The target is 30S ribosomal protein S13 from Actinomycetota.

Target sequence: MADTNPQLNLTPEQRQAALAKAAEVRRARKEMLDAVAAGTLSLAEVFDRDDDVAKRTKVKRLLMALPGVGKVRCQSLMEVAGIPENRRVGGLGKNQKAQLLDLTA

Starting minibinder sequence: SNLLREYFVKELAEAKSVDEKYFIVEDFMEDAIMLLKFSELSEEEREEYEEFYRMLKRLKKELERRMLEEEAAAQ

This is the structural model for those sequences.
Amino acid sequence: MADTNPQLNLTPEQRQAALAKAAEVRRARKEMLDAVAAGTLSLAEVFDRDDDVAKRTKVKRLLMALPGVGKVRCQSLMEVAGIPENRRVGGLGKNQKAQLLDLTA
Amino acid sequence: SNLLREYFVKELAEAKSVDEKYFIVEDFMEDAIMLLKFSELSEEEREEYEEFYRMLKRLKKELERRMLEEEAAAQ
């Protein structure tokens, strides 16, 4: 779990704004992952994106959007590529990306 | 009721698969923890978020079981 700003005690207004922002991000992520599942956005294309929606998406969630990749196969793919279970896309190295592309081709 | 739960109900209703529901539950568990750690909460609000988190935790376990069943059935 990533740290956030631990010294702040969010006011009710700040809490509402944070929740609304989180909802916007989740909608954008759903649209991205739906496109991956439909085959209209490739894994390589997601890896090339620089936006926070793509970069903050968990690798396991992205892989499981691919046809034929359930929880067990996802764990296997990540183990082979040396990727920890909760790694986010933005934290992947070049070699890890290349391995995932090869394994899912 | 709390605003986090309102978002959760809406997003869960739009989910199309067990996998999507699982990740929605994970997202909201993280949000609940963040609010519990970093928000000004009344005693009542804190209890509401704690109960919501416990419900999400139970649901996550059930969805994990269903994900494995669906994958096994697809083989």

All structures and binding outcomes here are computed rather than measured.

## Variant 1: positions 10, 19 and 45

If the binder is tested with lysine 10 to alanine, aspartate 19 to asparagine and glutamate 45 to aspartate, it is predicted to come out ahead of the starting design. Ala10 removes a positive charge near the target's Arg27. Asn19, in the second helix, still lies against the target's Met64 and adds hydrogen bonds to the backbone of Met64 and Val69, plausibly because an amide can donate where a carboxylate cannot. The shorter Asp45 gives up a salt bridge to the target's Arg15.

Elsewhere, binder Glu14 and Lys16 pair with target Arg27 and Asp34, while binder Glu26 and Glu30 lose salt bridges. No replacement can take sole credit, and all three enter the baseline.

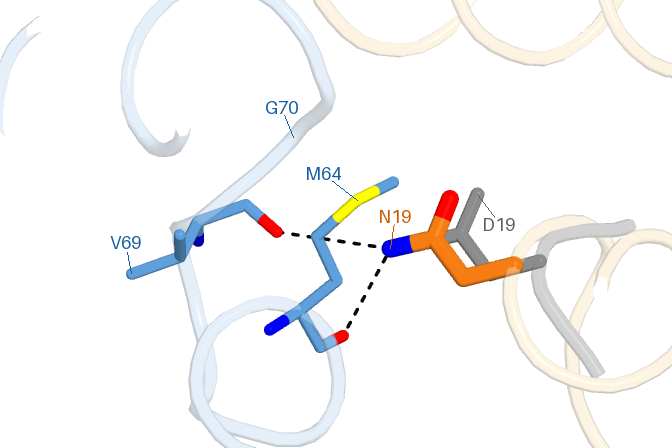
Aspartate 19 to asparagine beside target Met64, Val69 and Gly70, with the old side chain gray, the new one orange and target residues blue. The close-ups each come from a single predicted structure, whose polar contacts are dashed; only those that persist from model to model count as bonds in the text.

## Variant 2: position 64

For glutamate 64 to tryptophan, the predicted result is that binding deteriorates sharply. In the binder's third helix, a salt bridge to the target's Lys71 gives way to simple packing against it. Binder Lys16 also loses its partner, and Asn19 its hydrogen bond to target Met64. The bulky ring may unsettle the fit, and the returning salt bridges of binder Glu26 and Glu30 do not compensate.

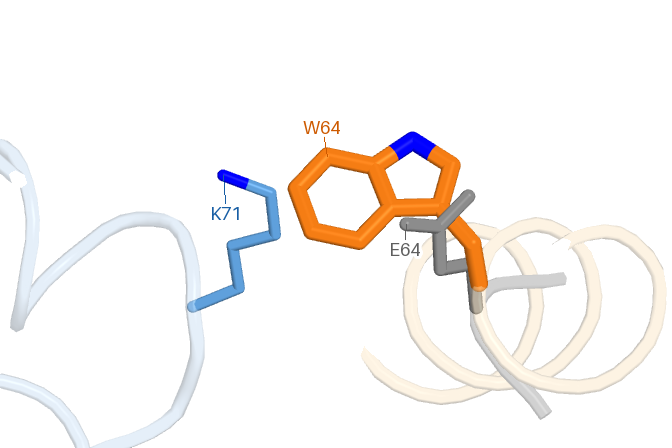
Glutamate 64 to tryptophan, with target Lys71.

## Variant 3: positions 20, 28 and 68

Given glutamate 20 to asparagine, phenylalanine 28 to valine and leucine 68 to valine, the model expects diminished binding. The neutral Asn20 escapes a like charge at target Asp34 but forfeits a salt bridge to Lys30. Val28 does not reach the target's Arg26 as the ring did, and Val68 rests on target Val72 instead of Lys71. Shortening these side chains probably costs useful contact, though their shares cannot be separated.

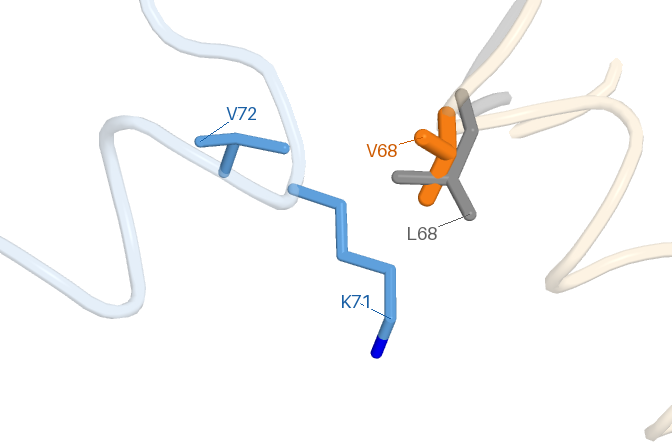
Leucine 68 to valine, with target Lys71 and Val72.

## Variant 4: position 23

With phenylalanine 23 to aspartate, the binder's predicted affinity falls steeply. The ring, on the second helix, lies across the target's Lys60, Arg61 and Met64. Aspartate reaches only Arg61, and even a salt bridge there is insufficient. Lysine and arginine have long hydrocarbon stems, so with methionine they can form a surface better suited to a ring than to a small anion.

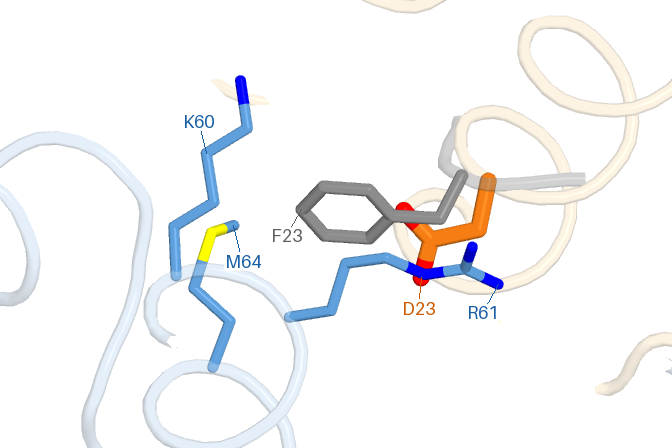
Phenylalanine 23 to aspartate, with target Lys60, Arg61 and Met64.

## Variant 5: positions 16, 27 and 35

The model says that lysine 16 to tryptophan, aspartate 27 to tyrosine and leucine 35 to glutamine together greatly weaken the interface. Trp16, in a loop, touches the target's Asp34 but cannot pair with its charge. Tyr27 spreads over target Arg26, Arg29 and Arg61 at the price of the salt bridge to Arg61. Gln35 keeps target Arg15 and lets go of Leu19. Added aromatic surface apparently fails to repay the combined losses.

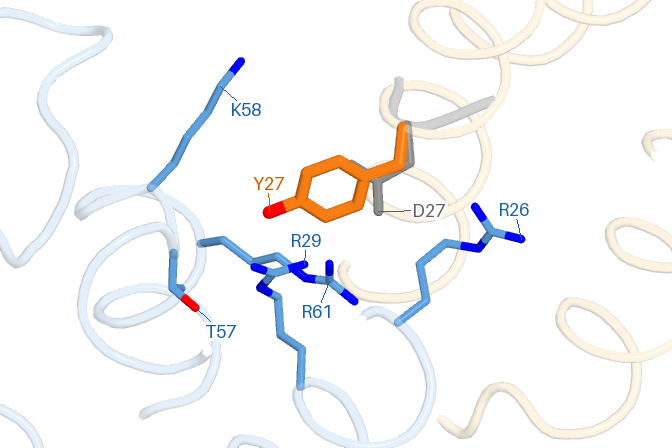
Aspartate 27 to tyrosine, with target Arg26, Arg29, Thr57, Lys58 and Arg61.

## Variant 6: positions 7, 16 and 23

The variant with tyrosine 7 to arginine, lysine 16 to leucine and phenylalanine 23 to glutamate has a far looser predicted grip. Arg7 only grazes the target's Leu19 and Ala23, where tyrosine sat snugly, and Leu16 abandons target Asp34. Glu23 repeats the behavior of aspartate, pairing with target Arg61 while leaving Lys60 and Met64. Losing the Phe23 ring could explain much of the decline, though the other replacements may contribute.

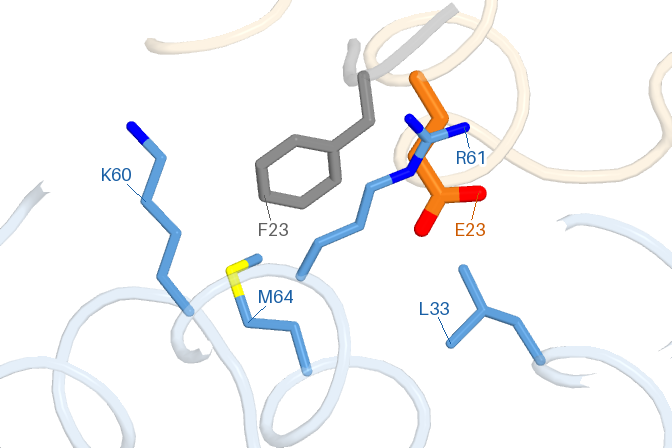
Phenylalanine 23 to glutamate, with target Leu33, Lys60, Arg61 and Met64.

## Variant 7: positions 3, 35 and 40

If leucine 3 to phenylalanine, leucine 35 to phenylalanine and glutamate 40 to aspartate are tested together, the model expects them to trail the baseline. Phe3 moves from the target's Leu19 to Gln16, while Phe35 keeps leucine's partners. Asp40 gains a salt bridge to target Arg15 but loses glutamate's packing against Leu10 and Thr11. Binder residues 38 and 40 both lose their backbone hydrogen bonds to target Leu10, suggesting that this pairing matters more than the new charge contact.

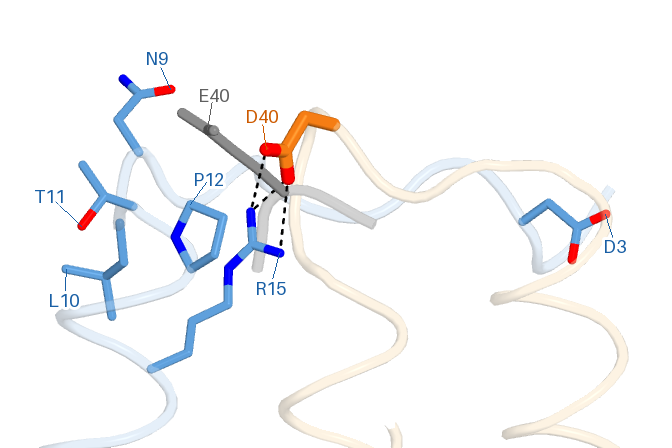
Glutamate 40 to aspartate, with target Asp3, Asn9, Leu10, Thr11, Pro12 and Arg15.

## Variant 8: position 23

For phenylalanine 23 to lysine, the prediction is that binding deteriorates severely. Lysine, too, holds only the target's Arg61, and binder Asn19 again loses its hydrogen bond to Met64. Since both charge signs fare badly, the likely common cause is the loss of the broad nonpolar ring.

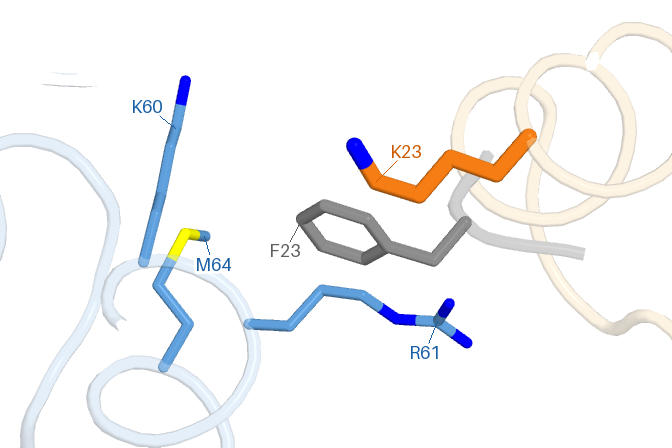
Phenylalanine 23 to lysine, with target Lys60, Arg61 and Met64.

## Variant 9: position 3

Given leucine 3 to threonine, the model expects essentially unaltered binding. Near the start of the first helix, threonine still touches the target's Leu19, and binder Leu4 joins it, perhaps making up for the smaller side chain. The baseline keeps Leu3.

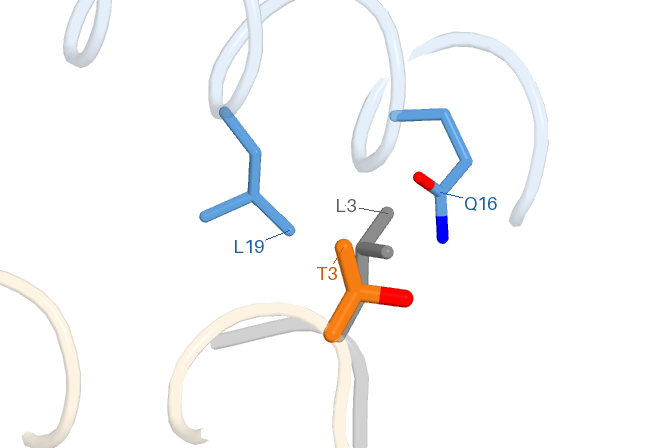
Leucine 3 to threonine, with target Gln16 and Leu19.

## Variant 10: positions 23, 28 and 71

With phenylalanine 23 to aspartate, phenylalanine 28 to glutamate and glutamate 71 to phenylalanine, predicted affinity drops heavily. The model cannot place the binder reliably, so the new contacts are unknown. Besides both rings, the variant removes Glu71, which hydrogen-bonds to the backbone of target Lys71, Val72 and Arg73. Asp23 is already damaging alone, so the cost of the other two remains uncertain.

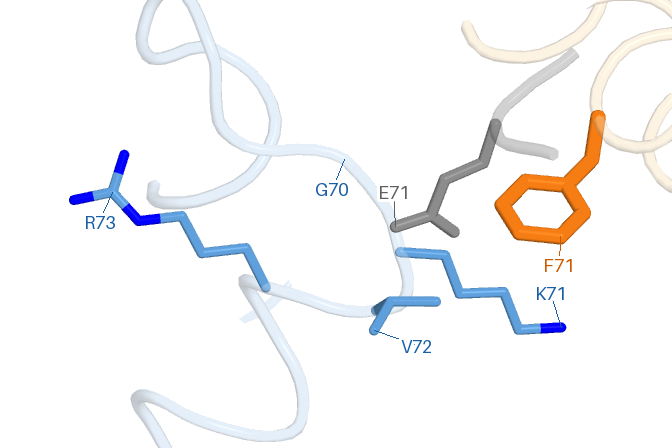
Glutamate 71 to phenylalanine, with target Gly70, Lys71, Val72 and Arg73.

## Variant 11: position 7

The model says tyrosine 7 to asparagine leaves the interface about as strong as before. Packing against the target's Leu19 and Ala23 disappears, as does the salt bridge from binder Glu14 to target Arg27. Both seem dispensable, although the baseline retains tyrosine.

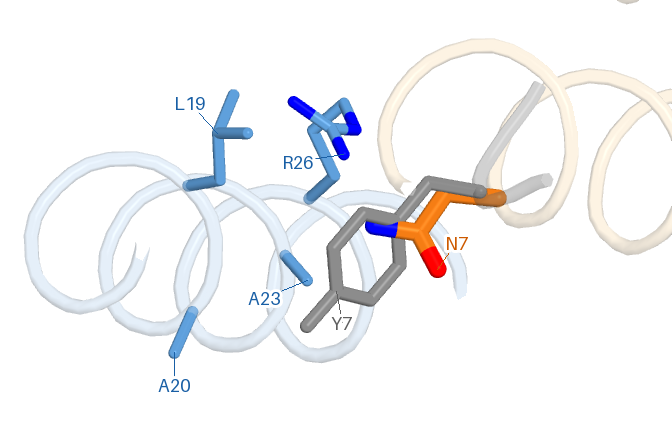
Tyrosine 7 to asparagine, with target Leu19, Ala20, Ala23 and Arg26.

## Variant 12: positions 35, 39 and 71

The variant with leucine 35 to aspartate, serine 39 to glycine and glutamate 71 to alanine has a much looser predicted grip. No trustworthy bound arrangement emerges, so explanations rest on the old contacts. Aspartate puts a charge where leucine met target Arg15 and Leu19, glycine may loosen a loop that skims target Asn9 and Leu10, and alanine cannot make Glu71's side-chain hydrogen bonds. Any of these could contribute.

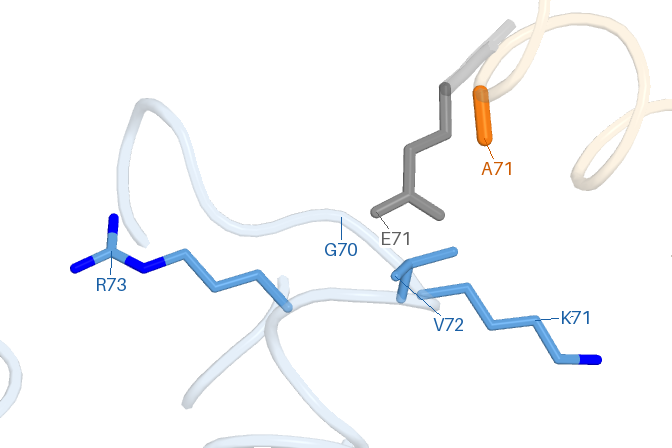
Glutamate 71 to alanine, with target Gly70, Lys71, Val72 and Arg73.

## Variant 13: position 3

If leucine 3 to alanine is tested, it should, by prediction, come out level with the baseline. Alanine scarcely reaches the target's Leu19, and binder Leu35 also loses touch with it. Binder Leu4 steps in again, suggesting that neighbors can share this contact.

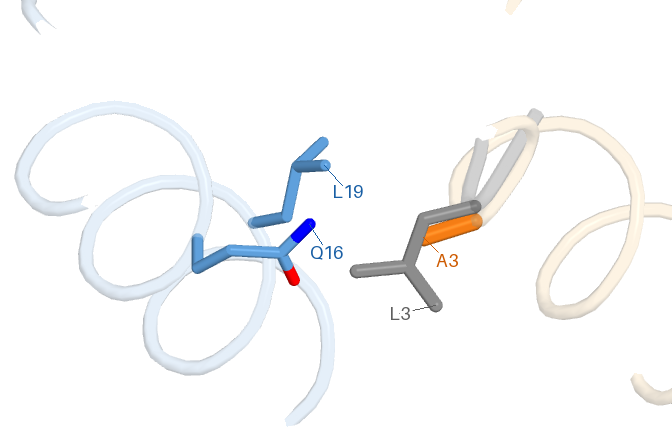
Leucine 3 to alanine, with target Gln16 and Leu19.

## Variant 14: position 3

For leucine 3 to methionine, the computed result is that binding holds steady. The flexible side chain settles against the target's Gln16 instead of Leu19. Phe3 makes the same switch in variant 7, which points to the other replacements as likelier causes of that decline.

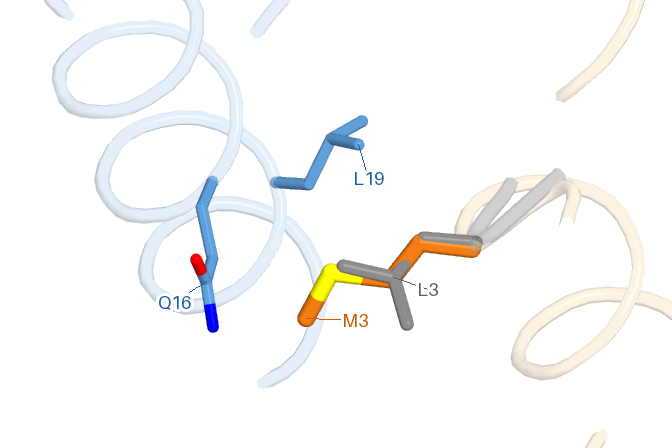
Leucine 3 to methionine, with target Gln16 and Leu19.

## Variant 15: position 49

Given tyrosine 49 to phenylalanine, the model expects little change in binding. This third-helix tyrosine only brushes the target's Arg15, and without the hydroxyl no lasting contact remains. So marginal a contact evidently adds little, and the baseline stands.

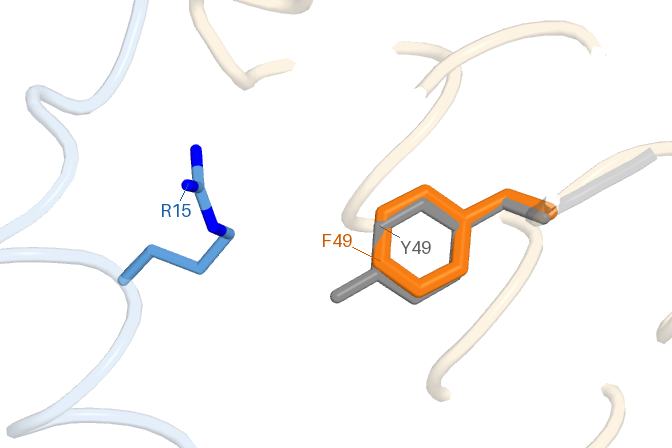
Tyrosine 49 to phenylalanine, with target Arg15.

## Variant 16: position 38

With phenylalanine 38 to tyrosine, predicted affinity stays roughly where it was. At the end of the second helix, tyrosine keeps the backbone hydrogen bond to target Leu10, adds one to Asn9 and rests against Leu8. Main-chain pairing can be made by either residue, which may explain the tolerance. The extra contacts bring no clear gain, and Phe38 stays.

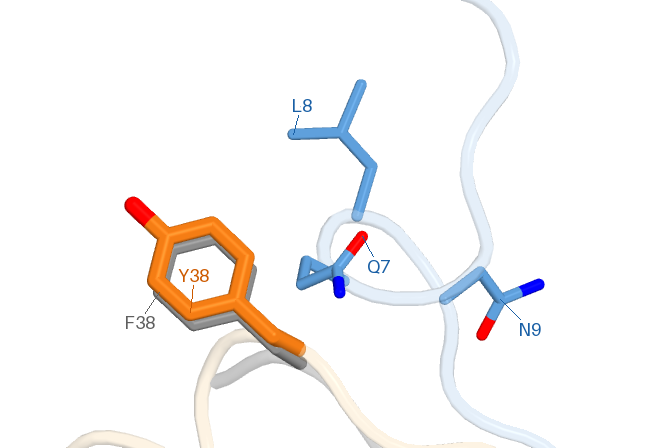
Phenylalanine 38 to tyrosine, with target Gln7, Leu8 and Asn9.

## Variant 17: position 26

The model says glutamate 26 to aspartate weakens the interface. Glutamate lies at the fringe of target Lys58 and Lys60, whereas aspartate forms a salt bridge with Lys58. Binder Asp27 and Glu30 gain salt bridges too, but Lys16 loses target Asp34 and Asn19 loses its hydrogen bonds to the target backbone. The shorter side chain may draw the helix away from more valuable contacts.

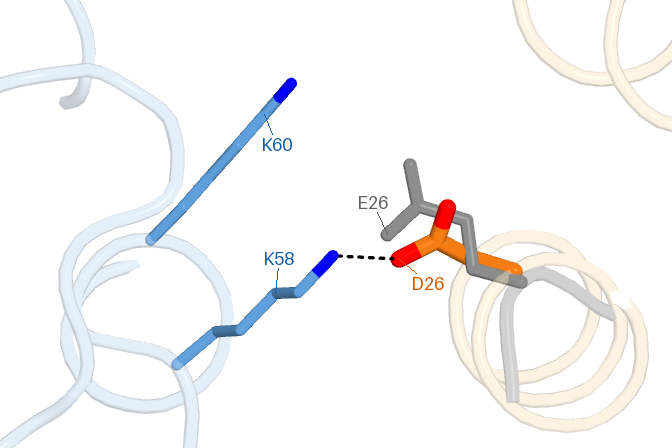
Glutamate 26 to aspartate, with target Lys58 and Lys60.

## Variant 18: position 31

The aspartate 31 to glutamine variant has a tighter predicted grip than the baseline. This second-helix position trades a salt bridge to the target's Arg26 for packing against Leu19. The longer, neutral side chain probably suits that nonpolar neighbor, while binder Glu11 still supplies a countercharge for Arg26. Gln31 joins the baseline.

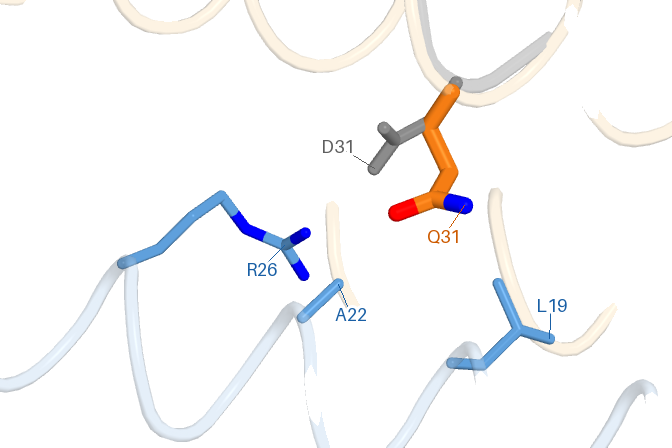
Aspartate 31 to glutamine, with target Leu19, Ala22 and Arg26.

## Variant 19: positions 2, 7 and 18

If asparagine 2 to serine, tyrosine 7 to glutamine and valine 18 to threonine are tested together, the model puts them level with the new baseline. Positions 2 and 18 make no sustained target contact before or after. Gln7 exchanges packing on target Leu19 and Ala23 for a hydrogen bond to Arg26, consistent with the ring being optional. None is carried forward.

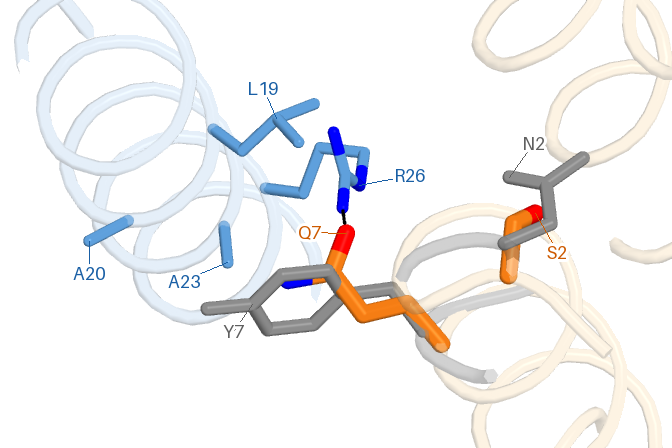
Tyrosine 7 to glutamine and asparagine 2 to serine, with target Leu19, Ala20, Ala23 and Arg26.

## What the target favors

The best design is variant 18, which differs from the start by Ala10, Asn19, Gln31 and Asp45 and has a confidently modelled interface.

Final sequence: SNLLREYFVAELAEAKSVNEKYFIVEDFMEQAIMLLKFSELSEEDREEYEEFYRMLKRLKKELERRMLEEEAAAQ

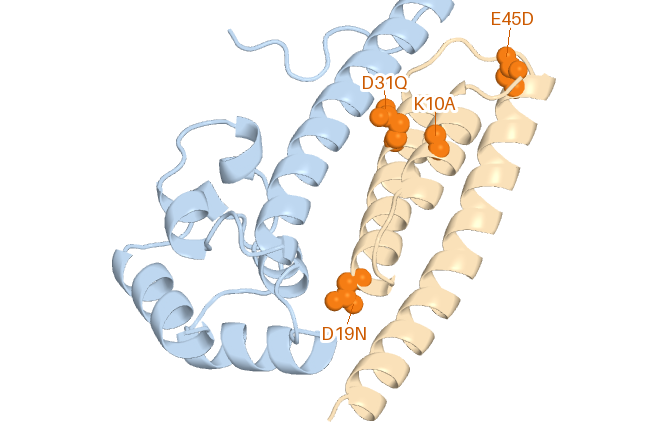
The final complex, with the target pale blue, the binder pale orange and side chains that differ from the start as orange spheres.

The predictions most clearly favor a broad nonpolar side chain at binder position 23, where phenylalanine covers target Lys60, Arg61 and Met64. They also prefer neutral glutamine to aspartate at 31, beside target Leu19, and glutamate to the alternatives tried at 26 and 64.

Other preferences are inferred from combined replacements and accompanying contact changes. These include an amide at 19 for the target backbone at Met64 and Val69, lysine at 16 for Asp34, and acids at 20 and 27 for Lys30 and Arg61. Nonpolar residues appear to suit 28 and 35, against target Arg26 and Arg15. Glutamates appear to suit 40, where the binder pairs with the target backbone at Leu10, and 71, facing the backbone from Lys71 to Arg73.

Binder positions 3 and 7 tolerate several substitutes, and 38 and 49 accept either phenylalanine or tyrosine. The predictions disfavor a charge at 23, tryptophan at 64, and new salt bridges gained at the expense of close packing or backbone hydrogen bonds.